The target is a lactococcin 972 family bacteriocin from Erysipelotrichaceae, possibly a single domain of it.

Target sequence: MKKSIKLKALFCGMMFAATLATSSMVSAATQYPPEGGVWNYGINLSGSYSAYLHPNLYHGSTVNHNGNKYASQAPAGSWSNALARGIYAGCAFYYNI

Starting antibody Fv, with heavy and light chains each numbered sequentially: VH: EVQLQESGPSLVKPSQTLSLTCSVTGDSITSGFWSWIRKFPGNKLEYMGYILHDGRTIYHPSLKSRISITRDTSKNQHYLQLSSVTTEDTATYYCANGMMDYWGEGTLVTVSA VL: DIVLTQSPATLSVTPGDSVSLSCRASQSVEFFLHWYQQKSHESPRLLIKYAKVLNSGIPSRFSGSGSGTDFTLSINSVETEDFGMYFCQQLFGTPYTFGGGTKLEIK

Modelled complex:
């Protein structure tokens, strides 16, 4: 079986996908995925990022900009850090285990 | 609203297999992860293990040789089996979701000859 | 295994008192620590998640603080419904473990 991925998408620059969450463009957000761990995503000085820490499982995170994927994977207990460098809008953010 | 309910026998004989069912309503067990916890006499809690949305399991090392957590996604149920029980396995057994903000009512299982 | 040590074992107070319950981990669990209340004949109730985040529906008189190895649950102005057992739990390392509990009882 291929890697099983549960993805949550949030579009940067316009609005959040799920709940319309923040009232404007997200510069930094934290969520606590139902699969465990901590998911940080948004925009920093370097660009659009997606960072995920799962203390117990191999995991990853992704930034997607117009079909271009910027992905990172990490072993249990380490942050994955995906960065779409220099891109400050139009991104979707993901995590996976 | 998520609700969890444990079911199964309340009395099990030593050396037998303890089998419990957790029935979940208000959420799909194909999301997140789902846990079994037990509380011994004397208020000691033990996290037994969990099953992830995709069927992967993690068990407490001391139980690894005796525990099995499985699921039936069509029934939205997950199951605990603990083999070769002794009187030391007497406890109240709970199921919970992965965030642990929803717990079943708990079921007392007594292991006695 | 990561050991969580809760103190005191029992805390006797009068309604209206403010209290603090301690949970100390044998090694850093960063912020992966939850607090639960369990009243007699009830299931545990999640109060605080990730050291400091108040769970939905929990009164604001409850708060959590700490990180790493030292954690505190604070109850500002204890109410009669607050008496019972309090447990901490770490979710940083497997196996997940619970503290031994603090009994909050009426003086």
């Amino acid at each position: 079986m291929k890697k099983s991925i549960k993805l949550k998408a949030l579009f940067c620059g316009m609005m959040f996908a799920a709940t319309l969450a923040t009232s404007s463009m997200v510069s930094a957000a934290t969520q606590y995925p139902p699969e465990g761990g901590v998911w940080n995503y948004g925009i920093n000085l370097s660009g659009s990022y997606s960072a995920y820490l799962h203390p117990n499982l191999y995991h990853g995170s992704t930034v997607n900009h117009n079909g271009n994927k910027y992905a990172s994977q990490a072993p249990a207990g380490s942050w994955s850090n995906a960065l779409a460098r220099g891109i400050y809008a139009g991104c979707a953010f993901y995590y996976n285990i | 609203e998520v609700q969890l309910q444990e079911s199964g026998p309340s009395l099990v004989k030593p050396s037998q297999t303890l089998s419990l069912t957790c029935s979940v309503t208000g959420d799909s067990i194909t999301s997140g992860f789902w846990s079994w916890i037990r509380k011994f006499p004397g208020n000691k809690l033990e996290y037994m293990g969990y099953i992830l949305h995709d069927g992967r399991t993690i068990y407490h090392p001391s139980l690894k040789s005796r525990i099995s957590i499985t699921r039936d996604t069509s029934k939205n149920q997950h199951y605990l089996q603990l083999s070769s029980v002794t009187t030391e396995d007497t406890a109240t057994y709970y199921c919970a979701n992965g965030m642990m903000d929803y717990w079943g009512e708990g079921t007392l299982v007594t292991v006695s000859a | 295994d990561i050991v969580l040590t809760q103190s005191p074992a029992t805390l006797s107070v009068t309604p209206g008192d403010s209290v603090s319950l301690s949970c100390r981990a044998s090694q850093s669990v960063e912020f992966f620590l939850h607090w639960y209340q369990q009243k007699s004949h009830e299931s545990p109730r999640l109060l605080i998640k990730y050291a400091k985040v108040l769970n939905s529906g929990i009164p604001s008189r409850f708060s959590g603080s700490g990180s790493g190895t030292d954690f505190t649950l604070s109850i500002n102005s204890v109410e009669t419904e607050d008496f019972g057992m309090y447990f901490c739990q770490q979710l940083f390392g497997t196996p997940y473990t619970f503290g031994g509990g603090t009994k909050l009882e009426i003086k």

Every structure and every statement about binding here comes from computation, not from experiment.

The first variant makes the substitution light Thr94→Ile in CDR-L3. The starting design has no dependable modelled pose, so the threonine cannot be assigned a partner. In the prediction, Thr94→Ile appears to have essentially no effect on binding to the target. The isoleucine lies against target Asn56, but trading a hydroxyl for more hydrocarbon beside this polar residue seems to offer no net benefit. The starting design remains the running best.

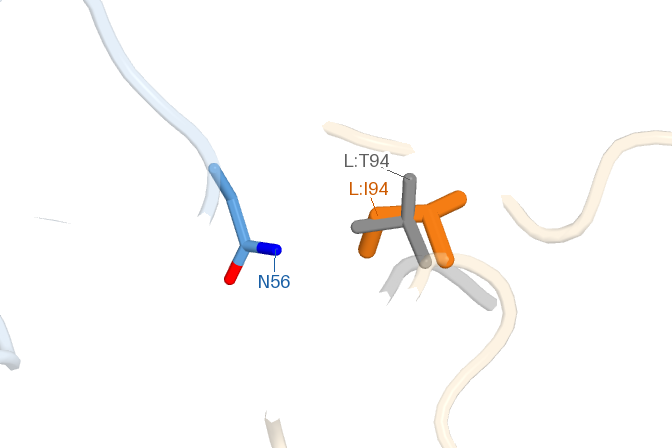
Light Thr94→Ile beside target Asn56, with the old binder laid onto the new pose, the old side chain in gray, the new one in orange and target residues in blue. The close-ups each come from a single predicted structure, whose polar contacts are dashed; a bond that most other predictions lack is treated as absent in the text.

Heavy Gly32→Leu puts a branched side chain into CDR-H1, at a position whose contacts are likewise unknown. The Leu32 form of the binder is predicted to grip the target less tightly. It has no reliable pose either, so contacts cannot explain the loss. Glycine allows backbone shapes that leucine disfavors, and the loop may need that freedom. The glycine stays.

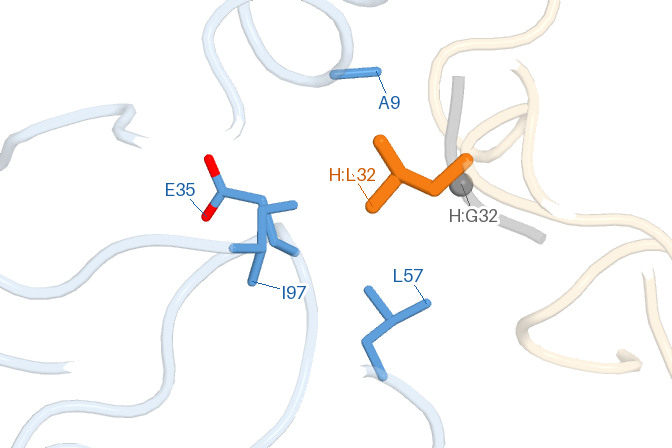
Heavy Gly32→Leu with target Ala9, Glu35, Leu57 and Ile97, the old binder laid onto the new pose.

Light Phe92→Leu replaces an aromatic ring in CDR-L3, as yet without an established partner, with a smaller aliphatic group. For this substitution, the model expects binding to fall. The variant's placement on the target is still uncertain. One possibility is that the position benefits from a broad, flat surface that leucine lacks. The substitution is dropped.

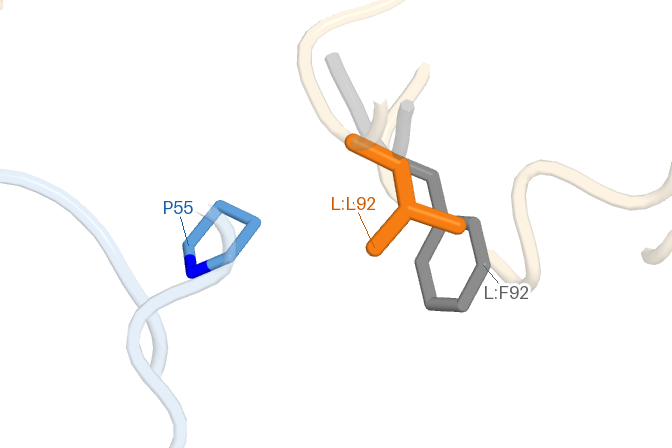
Light Phe92→Leu near target Pro55.

Light Phe32→Ile exchanges a CDR-L1 ring, also of undetermined contacts, for a β-branched side chain. The substitution appears to impair predicted binding to the target. No trustworthy pose emerges to show why, though the result suggests that hydrophobicity alone is not enough at this position. The starting design is still the running best.

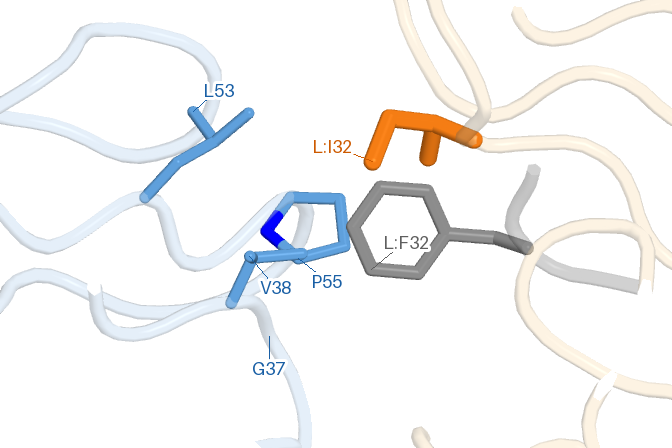
Light Phe32→Ile with target Gly37, Val38, Leu53 and Pro55.

Light Phe92→Trp returns to CDR-L3 and enlarges the ring, whose contacts in the starting design are unresolved. The Trp92 form is predicted to grip the target more tightly, and the complex now has a pose that can be interpreted. The tryptophan rests against target Leu53, Pro55 and Gly77, while its backbone hydrogen-bonds to target Asn56.

Proline rings and the exposed backbone around glycine make good resting places for an indole. With leucine below phenylalanine and tryptophan above it, the likely lesson is that this patch rewards a larger aromatic surface. This variant becomes the running best.

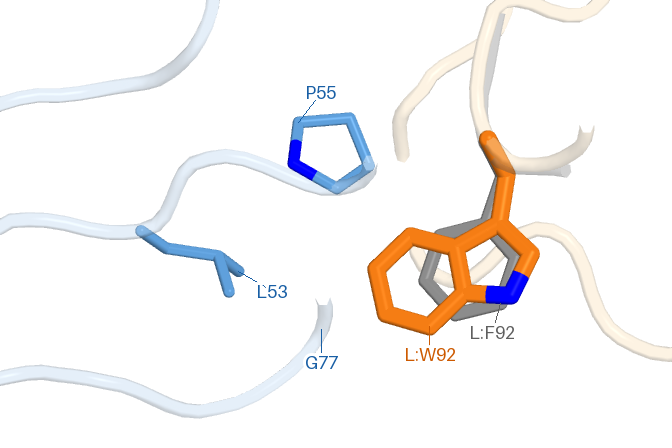
Light Phe92→Trp with target Leu53, Pro55 and Gly77.

Light Phe32→Met alters a residue that, in the running best, sits against target Gly37, Val38, Leu53 and Pro55. For Phe32→Met, the model expects binding to fall sharply, and the pose is no longer reliable. The phenylalanine spans two stretches of target sequence, touching a strand residue and a loop residue in each. Neither flexible methionine nor branched isoleucine replaces it, which suggests that a rigid, flat ring is what fits this nonpolar surface. Phe32 is retained.

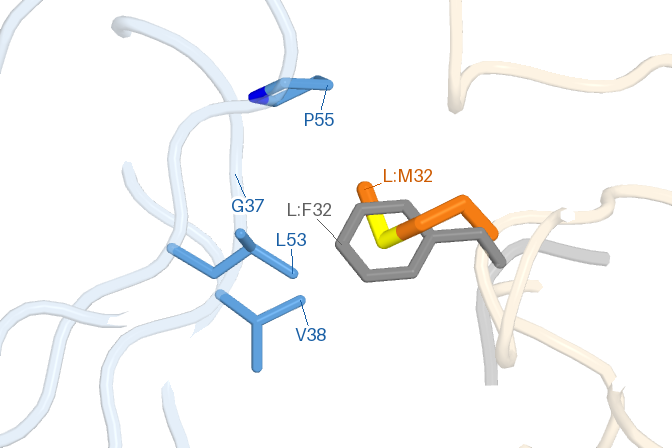
Light Phe32→Met with target Gly37, Val38, Leu53 and Pro55.

Heavy Leu52→Pro changes a CDR-H2 residue that packs against Ile97, the last residue of the target sequence. The substitution appears to impair modelled binding severely, leaving no credible pose. Proline has less reach than leucine, restricts the backbone and removes an amide hydrogen. The loss could therefore come from poorer packing, a distorted loop or both. The running best is unchanged.

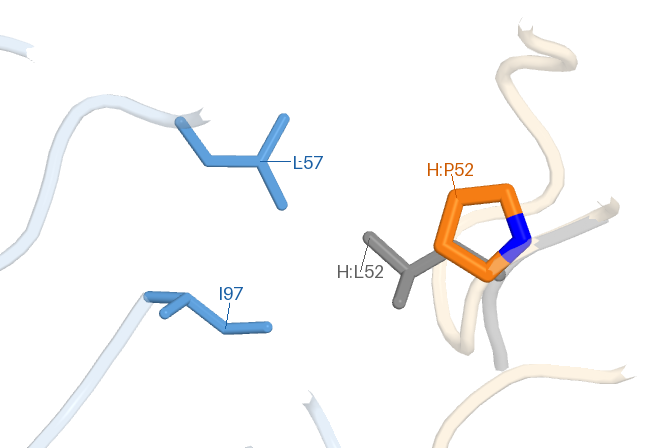
Heavy Leu52→Pro with target Leu57 and Ile97, the variant laid onto the earlier design's pose.

Heavy Leu52→Ser puts a small polar group in place of the same contact with target Ile97. The Ser52 form is predicted to grip the target far less tightly, and its position is again uncertain. Serine imposes none of proline's backbone restrictions, so the simplest reading of both variants is that Ile97 needs a nonpolar partner long enough to reach it. Leu52 stays.

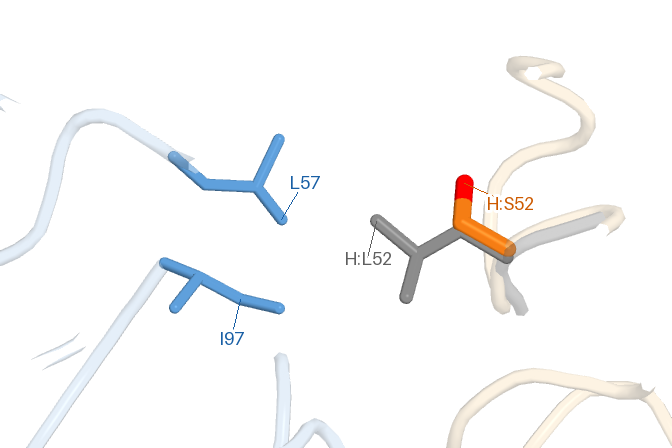
Heavy Leu52→Ser with target Leu57 and Ile97, the variant laid onto the earlier design's pose.

Light Tyr50→Ala trims a CDR-L2 side chain that lies against target Tyr32 and Val38. Here the model expects binding to fall steeply, and it no longer settles on a dependable pose. A methyl group cannot cover an aromatic residue and a valine together, so the substitution probably removes an important part of the packing. It is not carried forward.

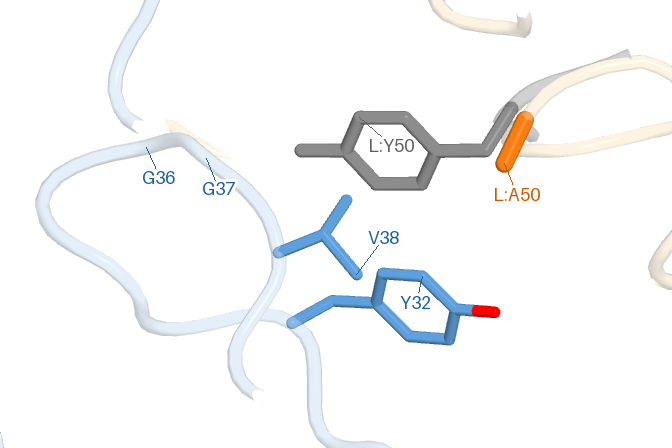
Light Tyr50→Ala with target Tyr32, Gly36, Gly37 and Val38, the variant laid onto the earlier design's pose.

Light Phe31→Arg brings a charge to a CDR-L1 position that touches target Val38. The substitution appears to leave predicted binding about where it was. Arginine also packs against Val38, plausibly through the hydrocarbon part of its side chain. This position thus seems less demanding than neighboring light Phe32. With no clear gain, the running best keeps Phe31.

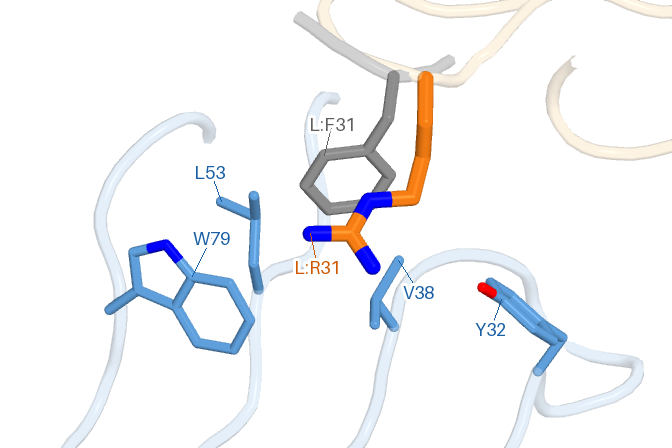
Light Phe31→Arg with target Tyr32, Val38, Leu53 and Trp79.

Heavy Met99→Gln changes a CDR-H3 residue that packs against target Tyr32 and Pro34. The Gln99 form is predicted to grip the target more tightly. Glutamine keeps the contact with Pro34 and forms a hydrogen bond to the backbone of Tyr32.

The two side chains are similar in length, but glutamine ends in an amide. A proline-rich loop has backbone groups that can lack partners, and satisfying one while preserving nearby packing probably accounts for the gain. Gln99 joins light Trp92 in the running best.

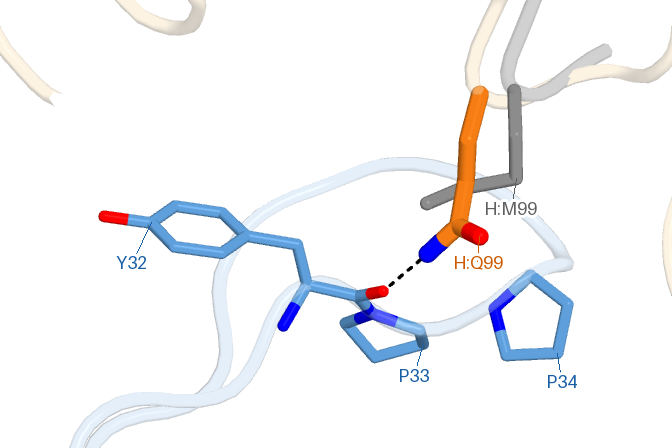
Heavy Met99→Gln with target Tyr32, Pro33 and Pro34.

Light Tyr50→Val places a compact hydrophobic group where the tyrosine meets target Tyr32 and Val38. For Tyr50→Val, the model expects binding to drop heavily, and the pose becomes unreliable. Valine is bulkier than alanine, yet both bring large losses. The site likely depends on tyrosine's reach, ring or hydroxyl, although these variants cannot separate the three. The tyrosine is kept.

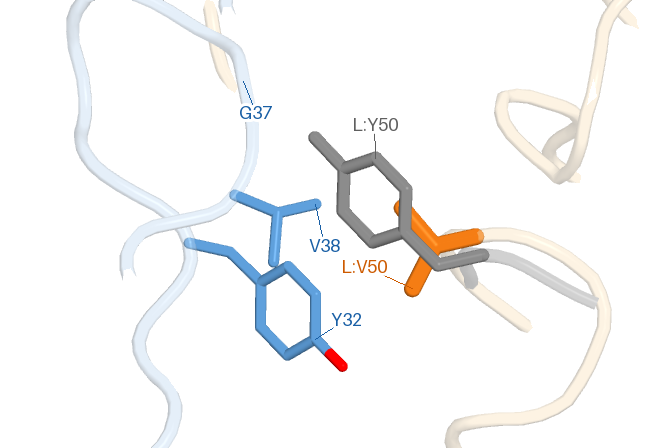
Light Tyr50→Val with target Tyr32, Gly37 and Val38.

Heavy Phe33→Thr shortens a CDR-H1 side chain that rests on target Glu35. In the model, the substitution appears to impair binding to the target. Threonine hydrogen-bonds to the backbone of target Pro34, and elsewhere heavy Arg56 gains a hydrogen bond to the backbone of target Ile97, but the packing on Glu35 is gone. The new bonds seem not to make up for that lost surface, a reminder that added hydrogen bonds do not guarantee a better interface. The running best stands.

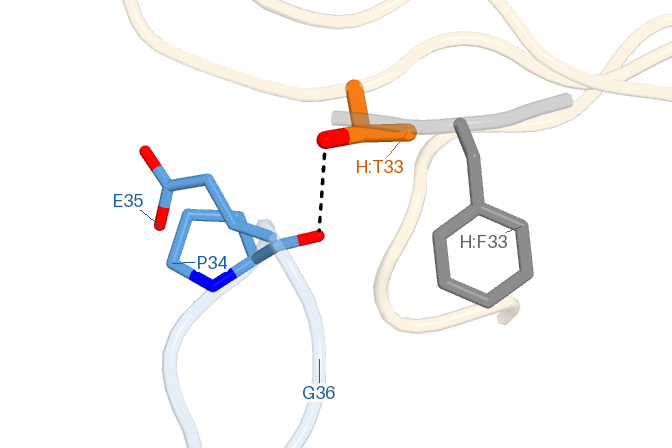
Heavy Phe33→Thr with target Pro34, Glu35 and Gly36.

Heavy His53→Ile changes a CDR-H2 residue that only grazes target Met14, Glu35 and Ile97. The Ile53 form is predicted to grip the target much less tightly and has no convincing pose. Such faint contacts do not explain so large a loss. Histidine may suit the mixed polar and nonpolar surroundings, or a β-branched residue may disturb the loop that also carries heavy Leu52. His53 is retained.

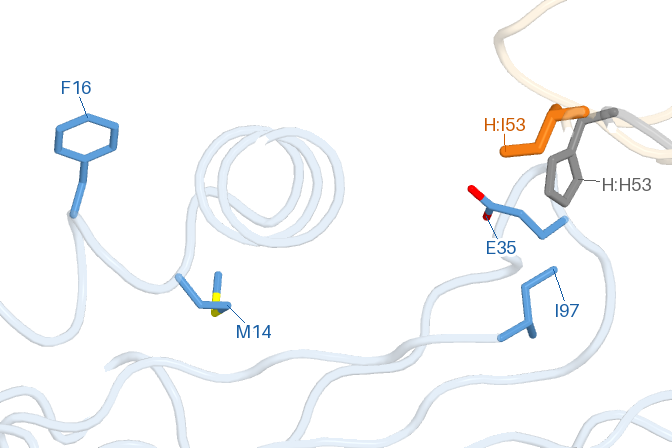
Heavy His53→Ile with target Met14, Phe16, Glu35 and Ile97.

Heavy Phe33→Arg puts a long, positively charged side chain in place of the ring that packs on target Glu35. For Phe33→Arg, the model expects binding to rise substantially. Arginine preserves the packing on Glu35, and its backbone hydrogen-bonds to the backbone of target Pro34.

Threonine also bonds to Pro34, so a bond there is unlikely to be the whole explanation. Arginine has the length that threonine lacks, and its charge may complement the glutamate in a way phenylalanine cannot, although no salt bridge is identified. This variant becomes the running best.

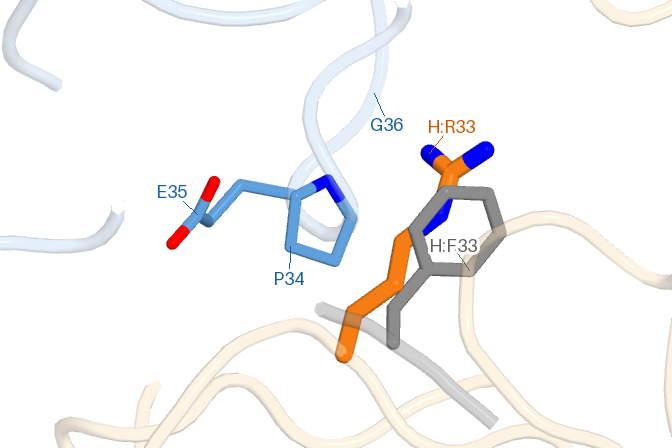
Heavy Phe33→Arg with target Pro34, Glu35 and Gly36.

The best design overall carries light Phe92→Trp, heavy Met99→Gln and heavy Phe33→Arg. Its predicted binding is far better than that of the starting design, and its interface is modelled with moderate confidence.

Final sequences: VH: EVQLQESGPSLVKPSQTLSLTCSVTGDSITSGRWSWIRKFPGNKLEYMGYILHDGRTIYHPSLKSRISITRDTSKNQHYLQLSSVTTEDTATYYCANGQMDYWGEGTLVTVSA VL: DIVLTQSPATLSVTPGDSVSLSCRASQSVEFFLHWYQQKSHESPRLLIKYAKVLNSGIPSRFSGSGSGTDFTLSINSVETEDFGMYFCQQLWGTPYTFGGGTKLEIK

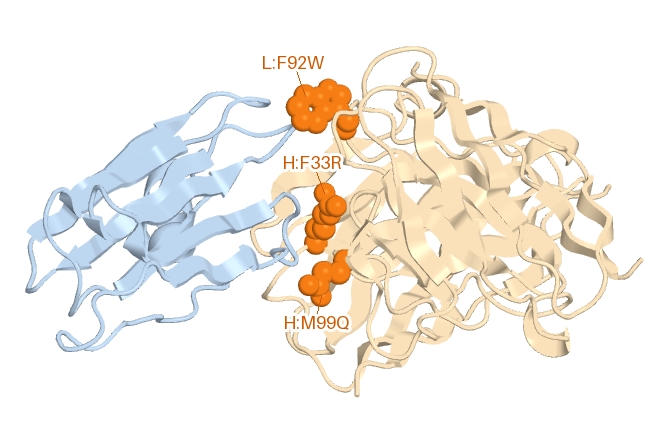
The whole final complex, with the target in pale blue, the binder in pale orange and the side chains that differ from the start as orange spheres.

The predictions favor a binder that covers the target's nonpolar surface with aromatic rings on the light chain. Light Phe32 spans target Gly37, Val38, Leu53 and Pro55, and light Trp92 covers Pro55 and Gly77 while bonding through its backbone to Asn56. Light Tyr50 packs on target Tyr32 and Val38 and, in the final model, hydrogen-bonds to the backbone of Gly37. Light Lys49 and Val53 also touch target Tyr32, and light Tyr96 hydrogen-bonds to Asn56, but these positions are untested. Light 31 and 94 each tolerate the one alternative tried.

On the heavy chain, the predictions favor long polar side chains along the target loop from Tyr32 to Glu35: glutamine at heavy 99 to bond with the backbone, and arginine at heavy 33 to lie against the glutamate. Heavy Leu52 and His53 both pack on target Glu35 and Ile97 in the final model and are best kept. The changes to avoid are aliphatic replacements for the rings at light 32, 50 and 92, short side chains at heavy 33 and 52, isoleucine at heavy 53, and leucine in place of heavy Gly32.